# Fitting an antibody to the strands and helix of dodecin

The target, dodecin from the Terrabacteria group, posed a mixed chemical problem. Its site combined β-strands, where hydrophobic side chains lay among charged and polar ones, with a largely acidic helix. An antibody had to cover the greasy patches while accommodating charges of both signs. All structures and binding outcomes here came from computation, not measurement.

Target sequence: MHVKVIELVGSSSSNWKDAVQAAVTEASKEIPNISGVEVLNLTANVKNGKITEFKANVKIAYTDHPADI

Starting antibody Fv: VH: EVQLVESGAEVKKPGASVKVSCKASGYPFRLSAMHWVRQAPGQRLEWMGWINNRSGSTKYSQKFQDRVTITRDTSASTAYMELSSLRSEDTAIYYCARDQLVFSVSGSPKFAGRLDYWGQGTLVTVSS VL: QSALTQPASVSGSPGQSITISCTGTSSDIGGYNSVSWFQQHPGKAPKLMLYDVSTRASGVSSRFSGSKSGNTASLTISGLQAEDEADYYCSSLTDDGKLVFGGGTKLTVL

A model of the two together, with the target as the first chain:
């Protein structure tokens, strides 16, 4: 079994959960066998005391190995 | 392992064009961005522009906008930077640098601004 | 877009802490948490040290830390070592969707 990982960044104007979901959703368009996601850190852009963008750095796990049987 | 391998050094005459390639390996190229950054001898780093490898969309520094073209070939996992109308002050090392895209539920992806892996640099010398 | 302002040089002795500043405007450093720091040894490509203001890149020593206040980001190197002698650059996203670098700082370890 060969688990591979990639790091992606997601963002949302609303909350960090949606930022994580955006990264997973876009990764799933290129990677059919996503098995998990790890949130590495959560950050935000701030202007005038308001959060303008929620960002999530994530590590996405996937497998591509029928040969691992 | 993530690798960015740039094309070899170039010697050009004023008025010519140069096209530098940057072949990426070890990651999903279509989920990433590429920046081009140059550094003249003894000078600072200078951002030239970027490409969204997924869409092919670009944005350039105002300084280079009229002379630079950044492209990519997703099937070859390769980004390209072409600089036209070369002058002696364009003598520099040209780097490609990978970035992550920032994905959102709406809007076009932007770059994260990390530049976490760099090519080895391509020396372009412009001389008469 | 003008380069972000960094001191031209900074020096320190082995074991000391030093801080390199990077000053921009509300349209870059002040508005975005997308500040990165790069180390460049002579003849080498830049190496990412920190991103998102304070996050260390993989394999980077905890001696390197970052912060931001208003329009100024800071890189702090504690426990200074000879190998830290290099050029250091900051970068930031800008309001117009571009990237800007600082002018660079030469760190000398005496």
């Amino acid at each position: 079994m060969h688990v591979k990982v990639i790091e992606l960044v997601g963002s949302s104007s609303s909350n960090w959960k949606d930022a994580v979901q955006a990264a997973v959703t876009e990764a799933s368009k290129e990677i059919p066998n996503i098995s998990g996601v790890e949130v590495l850190n959560l950050t935000a852009n701030v202007k005038n005391g308001k959060i303008t963008e929620f960002k999530a750095n994530v590590k996405i796990a996937y497998t591509d190995h029928p040969a691992d049987i | 392992e993530v690798q960015l391998v740039e094309s070899g050094a170039e010697v050009k005459k004023p008025g010519a064009s140069v096209k530098v390639s940057c072949k990426a390996s070890g990651y999903p190229f279509r989920l990433s961005a590429m920046h081009w950054v140059r550094q003249a001898p003894g000078q600072r780093l200078e951002w030239m522009g970027w490409i969204n490898n997924r869409s092919g969309s670009t944005k350039y520094s105002q300084k280079f906008q009229d002379r630079v073209t950044i492209t990519r070939d997703t099937s070859a996992s390769t980004a390209y930077m072409e600089l036209s109308s070369l002058r002696s002050e364009d003598t520099a090392i040209y780097y490609c640098a990978r970035d992550q895209l920032v994905f959102s539920v709406s809007g076009s992806p932007k770059f994260a601004g990390r530049l976490d892996y760099w090519g080895q640099g391509t020396l372009v010398t412009v001389s008469s | 877009q003008s380069a972000l302002t960094q001191p031209a040089s900074v020096s320190g002795s082995p074991g000391q802490s030093i801080t390199i500043s990077c000053t921009g405007t509300s349209s870059d450093i002040g508005g975005y948490n997308s500040v990165s720091w790069f180390q460049q040894h002579p003849g080498k490509a830049p190496k990412l040290m920190l991103y998102d203001v304070s996050t260390r890149a993989s394999g980077v020593s905890s001696r390197f830390s970052g912060s931001k206040s208003g329009n100024t980001a800071s890189l702090t190197i504690s426990g200074l070592q000879a190998e830290d002698e290099a050029d250091y650059y900051c970068s930031s996203l800008t309001d117009d969707g571009k990237l800007v670098f600082g002018g660079g700082t030469k760190l000398t370890v005496l």

HC and LC mark the antibody's heavy and light chains, each numbered sequentially. Every mutant was built on and compared with the reference, the best design up to that point.

## 1. HC L101F

HC L101, in CDR-H3, only grazed target V9. With phenylalanine there, the modelled complex seemed more loosely bound. The ring made no closer contact, and LC S34 lost its hydrogen bond to target K55, although LC D52 gained a salt bridge to that lysine. Leucine may have suited the loop's shape better.

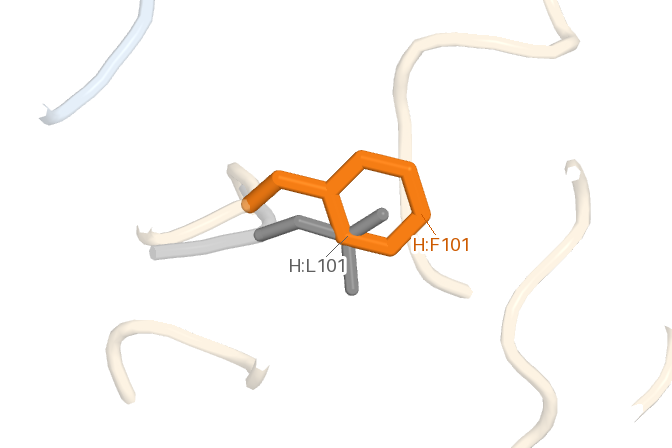
HC L101F, with no target residue near enough to draw; close-ups show old side chains in gray, new ones in orange and target residues in blue. Here and below, any dashes link polar atoms that lie close in one sampled model; the description keeps to bonds found in a majority of the models.

## 2. HC V105D

HC V105, also in CDR-H3, brushed target S11, D18 and A22. The prediction for V105D was improved binding, and it became the reference. Aspartate formed a backbone-to-backbone hydrogen bond with target S11, and both hydrogen-bonded to and rested against S12. This firmer hold probably outweighed the like charge of nearby target D18.

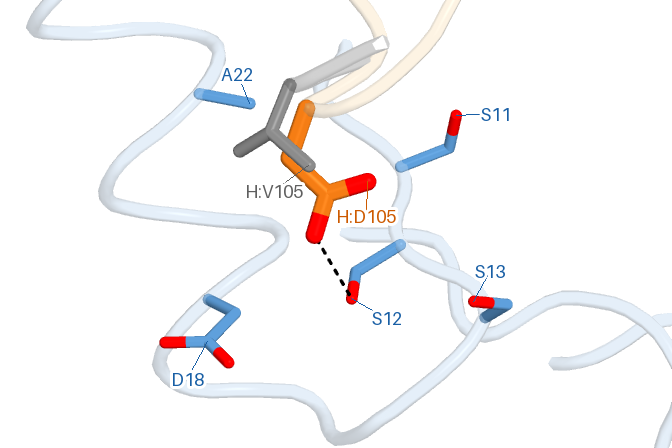
HC V105D beside target S11, S12, S13, D18 and A22.

## 3. LC S26D

LC S26, in CDR-L1, had no lasting contact with the target. With S26D, predicted association was on par with the reference, which was retained. Aspartate just reached target K47, apparently too loosely for their opposite charges to matter.

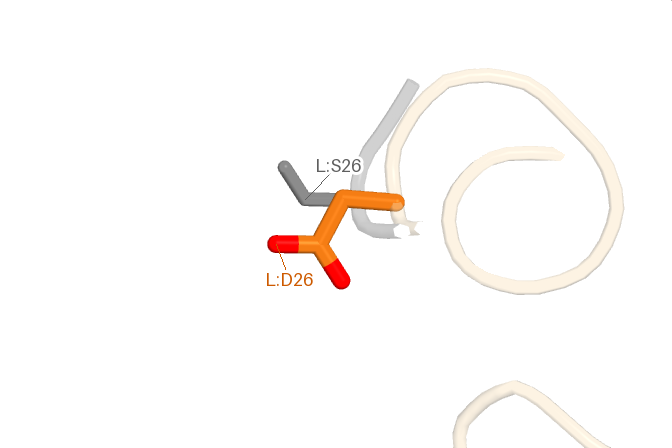
LC S26D, with no target residue near enough to draw.

## 4. HC Q100L

HC Q100, in CDR-H3, lay against target strand residues E7 and V9. The Q100L mutant's predicted affinity increased, and the substitution was carried forward. Leucine touched the same residues, but its branched hydrocarbon probably matched V9 and the aliphatic stem of E7 better than a polar amide had.

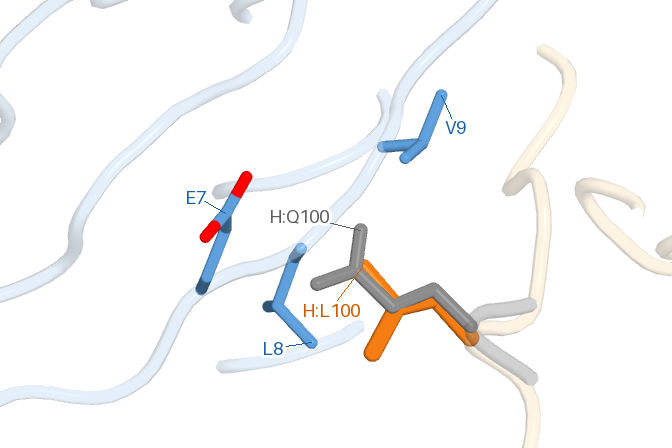
HC Q100L with target E7, L8 and V9.

## 5. HC D105N/LC G31K

HC D105 held target S11 and S12, while LC G31, in CDR-L1, skimmed target N45. Predicted affinity after both substitutions stood far below that of the reference. Asparagine lost the hydrogen bonds and only brushed target S11 and A22, and lysine found no steady partner. LC S34 also released target K55. The lost bonds may have mattered, but neither substitution could be blamed alone.

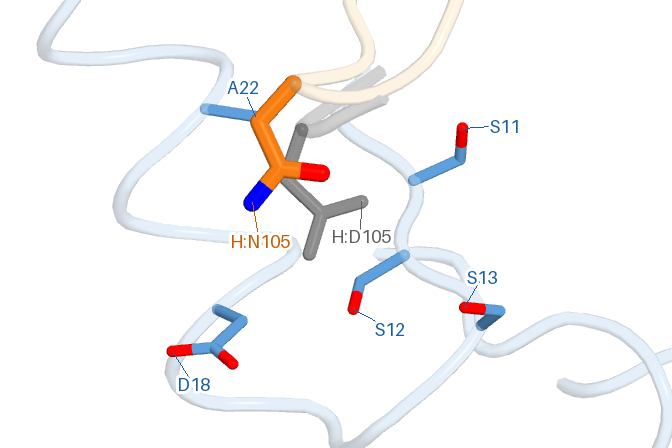
HC D105N with target S11, S12, S13, D18 and A22.

## 6. HC L101A

HC L101 had only its marginal contact with target V9. With alanine, the computed complex seemed less tightly bound. The light touch on V9 persisted, and HC S104 even gained a hydrogen bond to target S11, so the contacts did not explain the decline.

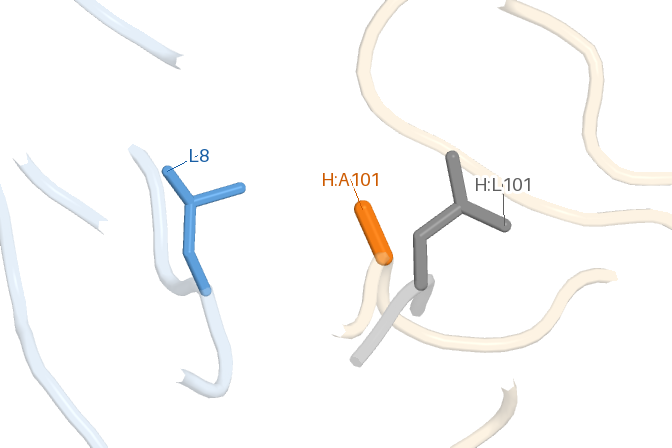
HC L101A near target L8.

## 7. HC L100D

HC L100 covered target E7 and V9. The model indicated impaired binding for L100D. Aspartate kept V9 but lost E7, and hydrogen bonds from LC S34 to target K55 and LC D52 to target N57 disappeared. A carboxylate was probably ill-suited to sit between a glutamate and a valine.

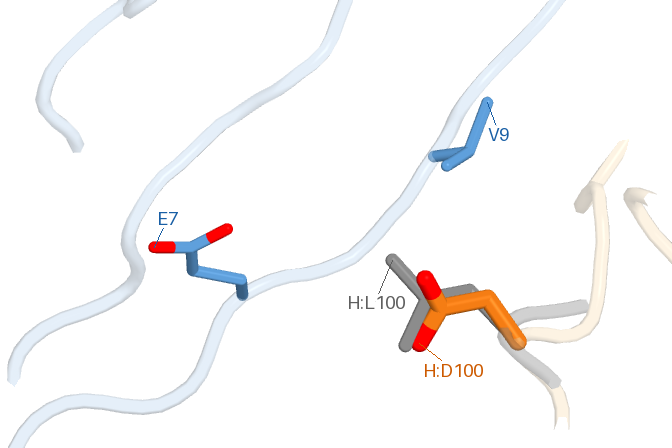
HC L100D with target E7 and V9.

## 8. HC R114Q

HC R114, in CDR-H3, formed a salt bridge with target E7. The glutamine mutant's predicted association matched that of the reference, so arginine stayed. Glutamine merely skimmed target V9 and N57. New hydrogen bonds, from the HC L101 backbone to target V9 and from LC N33 to target T43, may have offset the missing bridge.

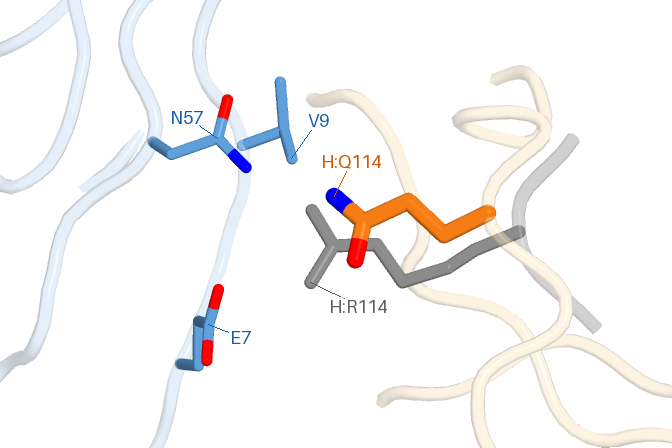
HC R114Q with target E7, V9 and N57.

## 9. HC L100F

HC L100 rested on target E7 and V9. The L100F mutant's computed affinity decreased. Phenylalanine contacted both residues, but HC F103 lost target L8, and HC L31 traded target I31 for L8. The bulky ring may have unsettled neighboring packing, suggesting that shape mattered alongside hydrophobicity.

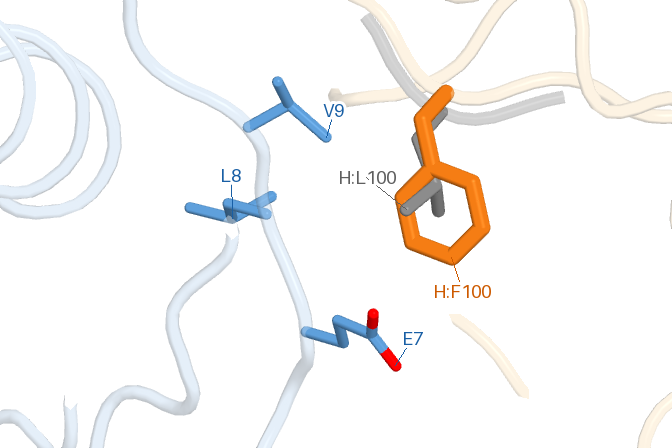
HC L100F with target E7, L8 and V9.

## 10. LC N33R

LC N33, in CDR-L1, lightly touched target A44, N45 and K55. Expected affinity after N33R stood level with that of the reference, which was kept. Arginine only skimmed A44 and N45, and its charge apparently found no useful partner.

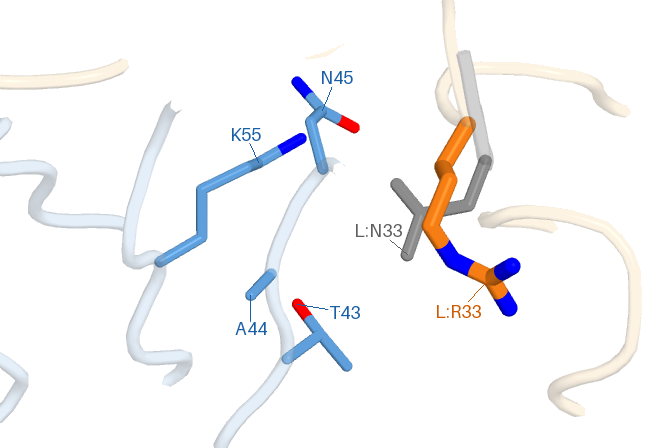
LC N33R with target T43, A44, N45 and K55.

## 11. HC L31F

HC L31, in CDR-H1, leaned on target E30 and I31. With L31F, the modelled complex seemed just as tightly bound, and leucine remained. The ring additionally reached target I6 and L8, but this broader hydrophobic contact brought no predicted benefit, for reasons the contacts left unclear.

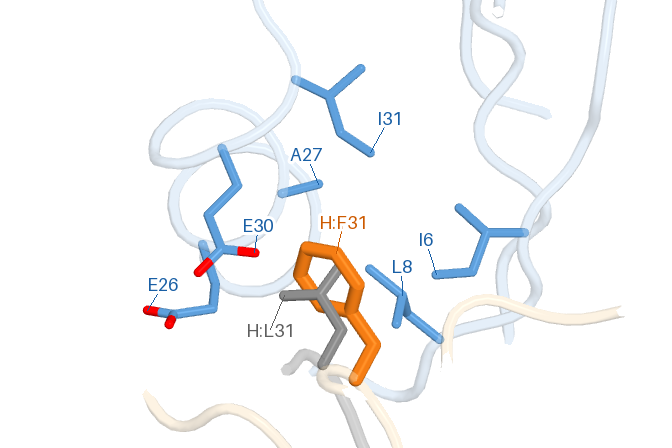
HC L31F with target I6, L8, E30 and I31.

## 12. HC L101S

HC L101 sat at the fringe of target V9. The prediction for small, polar serine was weaker binding. Serine still grazed V9, and no contact was lost elsewhere. Leucine's contribution may therefore have been internal, supporting the conformation of CDR-H3.

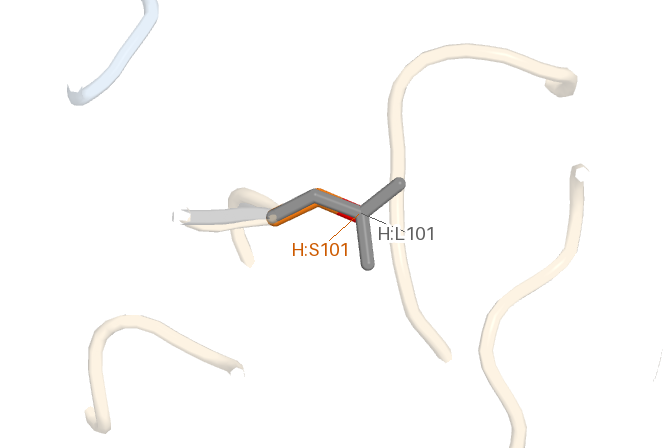
HC L101S, with no target residue near enough to draw.

## 13. HC R54D

HC R54, in CDR-H2, formed salt bridges with target helix residues E26 and E30, despite lying near K29. With R54D, association was predicted to be less favorable than in the reference. The bridges vanished and aspartate faced both glutamates, probably turning attraction into repulsion.

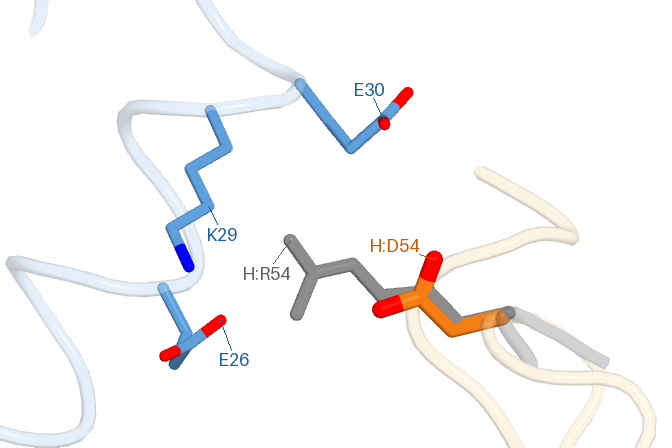
HC R54D with target E26, K29 and E30.

## 14. HC L101H

HC L101 made little contact beyond its brush with target V9. The histidine mutant's predicted affinity fell sharply. Histidine likewise grazed V9, while LC S34 lost its bond to target K55. These changes hardly explained so large a drop, but a polar ring may have disturbed packing that leucine supported within the antibody.

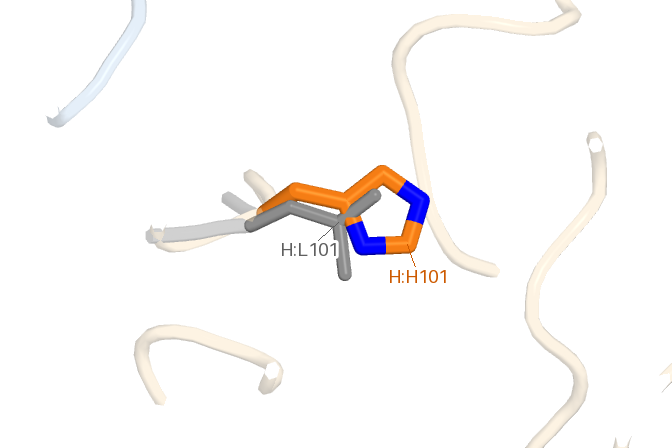
HC L101H, with no target residue near enough to draw.

## 15. HC P28I/LC T55I

HC P28, in CDR-H1, lay against target I6, and LC T55, in CDR-L2, just reached target N41. Predicted affinity after the pair stood above that of the reference, and both were carried forward. HC I28 contacted target I31 as well as I6, while LC I55 settled against N41. Added nonpolar packing probably helped, although neither substitution was tested alone.

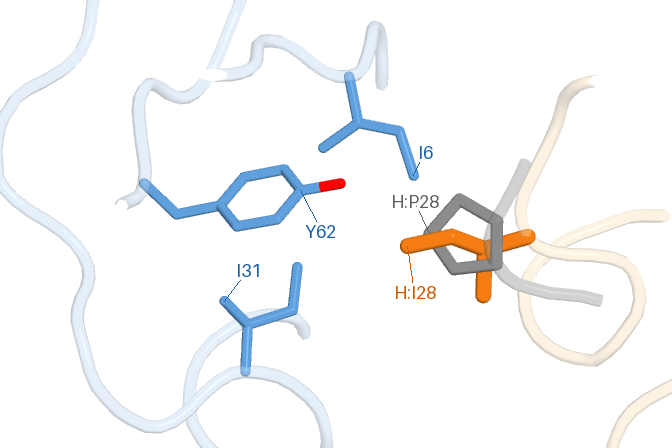
HC P28I with target I6, I31 and Y62.

## 16. LC Y32Q

LC Y32, in CDR-L1, rested against target K47. With Y32Q, the modelled complex seemed about as tightly bound, leaving the reference unchanged. Glutamine gave up K47 and only brushed target N45, suggesting that the aromatic contact contributed little.

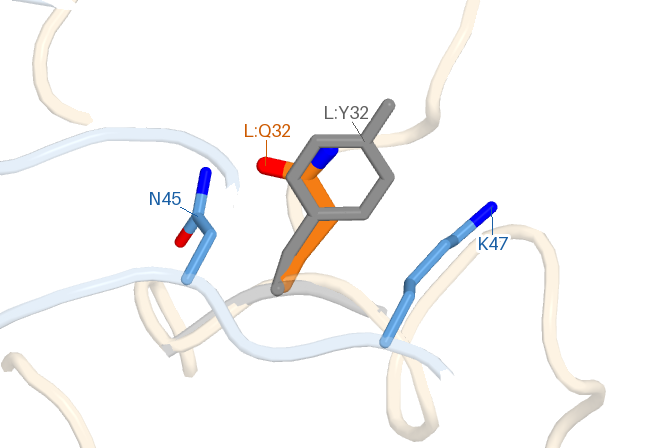
LC Y32Q with target N45 and K47.

## 17. HC D105Y

HC D105 hydrogen-bonded to target S11 and S12, close to D18. The model indicated essentially unaltered binding for D105Y, and aspartate was retained. Tyrosine instead lay against target Q21 and A22 on the helix, and LC Y32 gained a hydrogen bond to target K47. The new packing and relief from charge repulsion may have balanced the lost bonds.

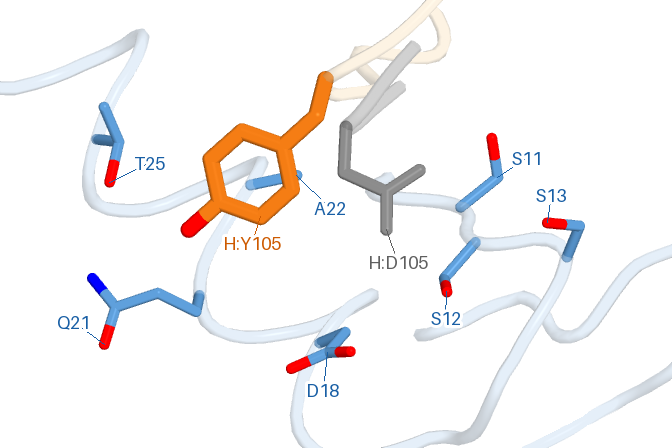
HC D105Y with target S11, S12, D18, Q21 and A22.

## 18. LC D95I

LC D95, in CDR-L3, formed a salt bridge with target K47. With D95I, predicted association was disfavored relative to the reference. Isoleucine made no lasting target contact, and target N57 switched its hydrogen bond from LC D52 to HC R114. Losing the charge pair was the likeliest cause.

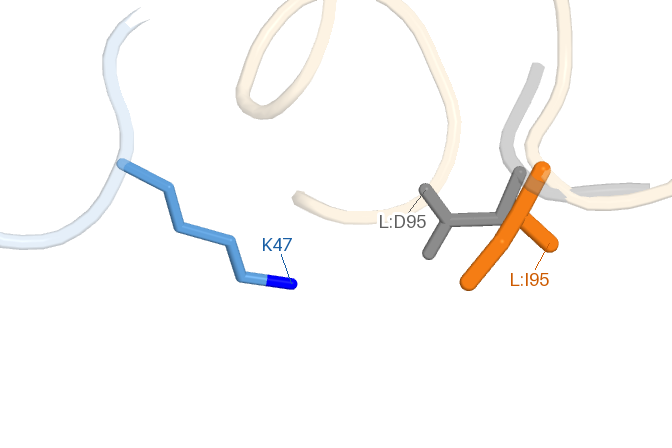
LC D95I with target K47.

## The resulting antibody

The best design was mutant 15, carrying HC P28I/Q100L/V105D and LC T55I. It was predicted to bind far better than the starting antibody, with a confidently modelled interface.

Final sequence: VH: EVQLVESGAEVKKPGASVKVSCKASGYIFRLSAMHWVRQAPGQRLEWMGWINNRSGSTKYSQKFQDRVTITRDTSASTAYMELSSLRSEDTAIYYCARDLLVFSDSGSPKFAGRLDYWGQGTLVTVSS VL: QSALTQPASVSGSPGQSITISCTGTSSDIGGYNSVSWFQQHPGKAPKLMLYDVSIRASGVSSRFSGSKSGNTASLTISGLQAEDEADYYCSSLTDDGKLVFGGGTKLTVL

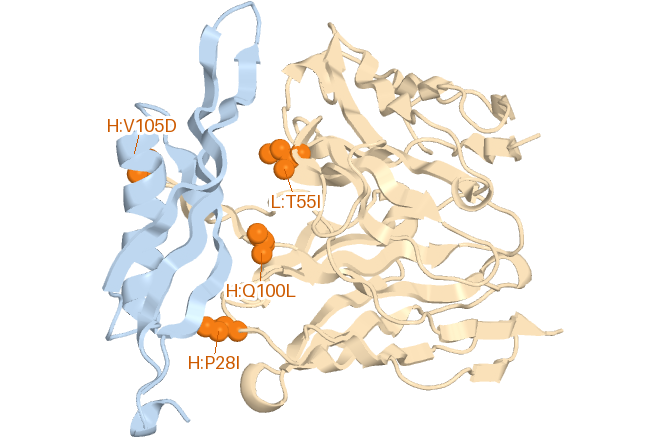
The final complex, with the target in pale blue, the antibody in pale orange and side chains that differ from the start as orange spheres.

## What this target wanted from a binder

The predictions favored a CDR-H3 laid along the target strand from E7 to S11, with HC V102 against V9 and HC F103 pairing with the backbone of V9 and S11. HC 100 did best with a medium-sized aliphatic side chain, ahead of an amide, an acid or a ring. HC 101 preferred leucine to every replacement tried, despite scarcely meeting the target. HC 105 accepted either aspartate bonded to the target's serines or tyrosine against its helix.

Around this core, the models favored arginine at HC 54 facing target E26 and E30, and aspartate at LC 95 facing target K47. Isoleucines at HC 28 and LC 55 were favored as a pair. The substitutions tried at HC 31 and 114 and LC 26, 32 and 33 made little predicted difference. The changes to avoid, by these predictions, were an acid at HC 54 or 100, phenylalanine at HC 100, loss of the LC 95 charge, replacement of HC L101, especially by histidine, and the HC D105N/LC G31K combination.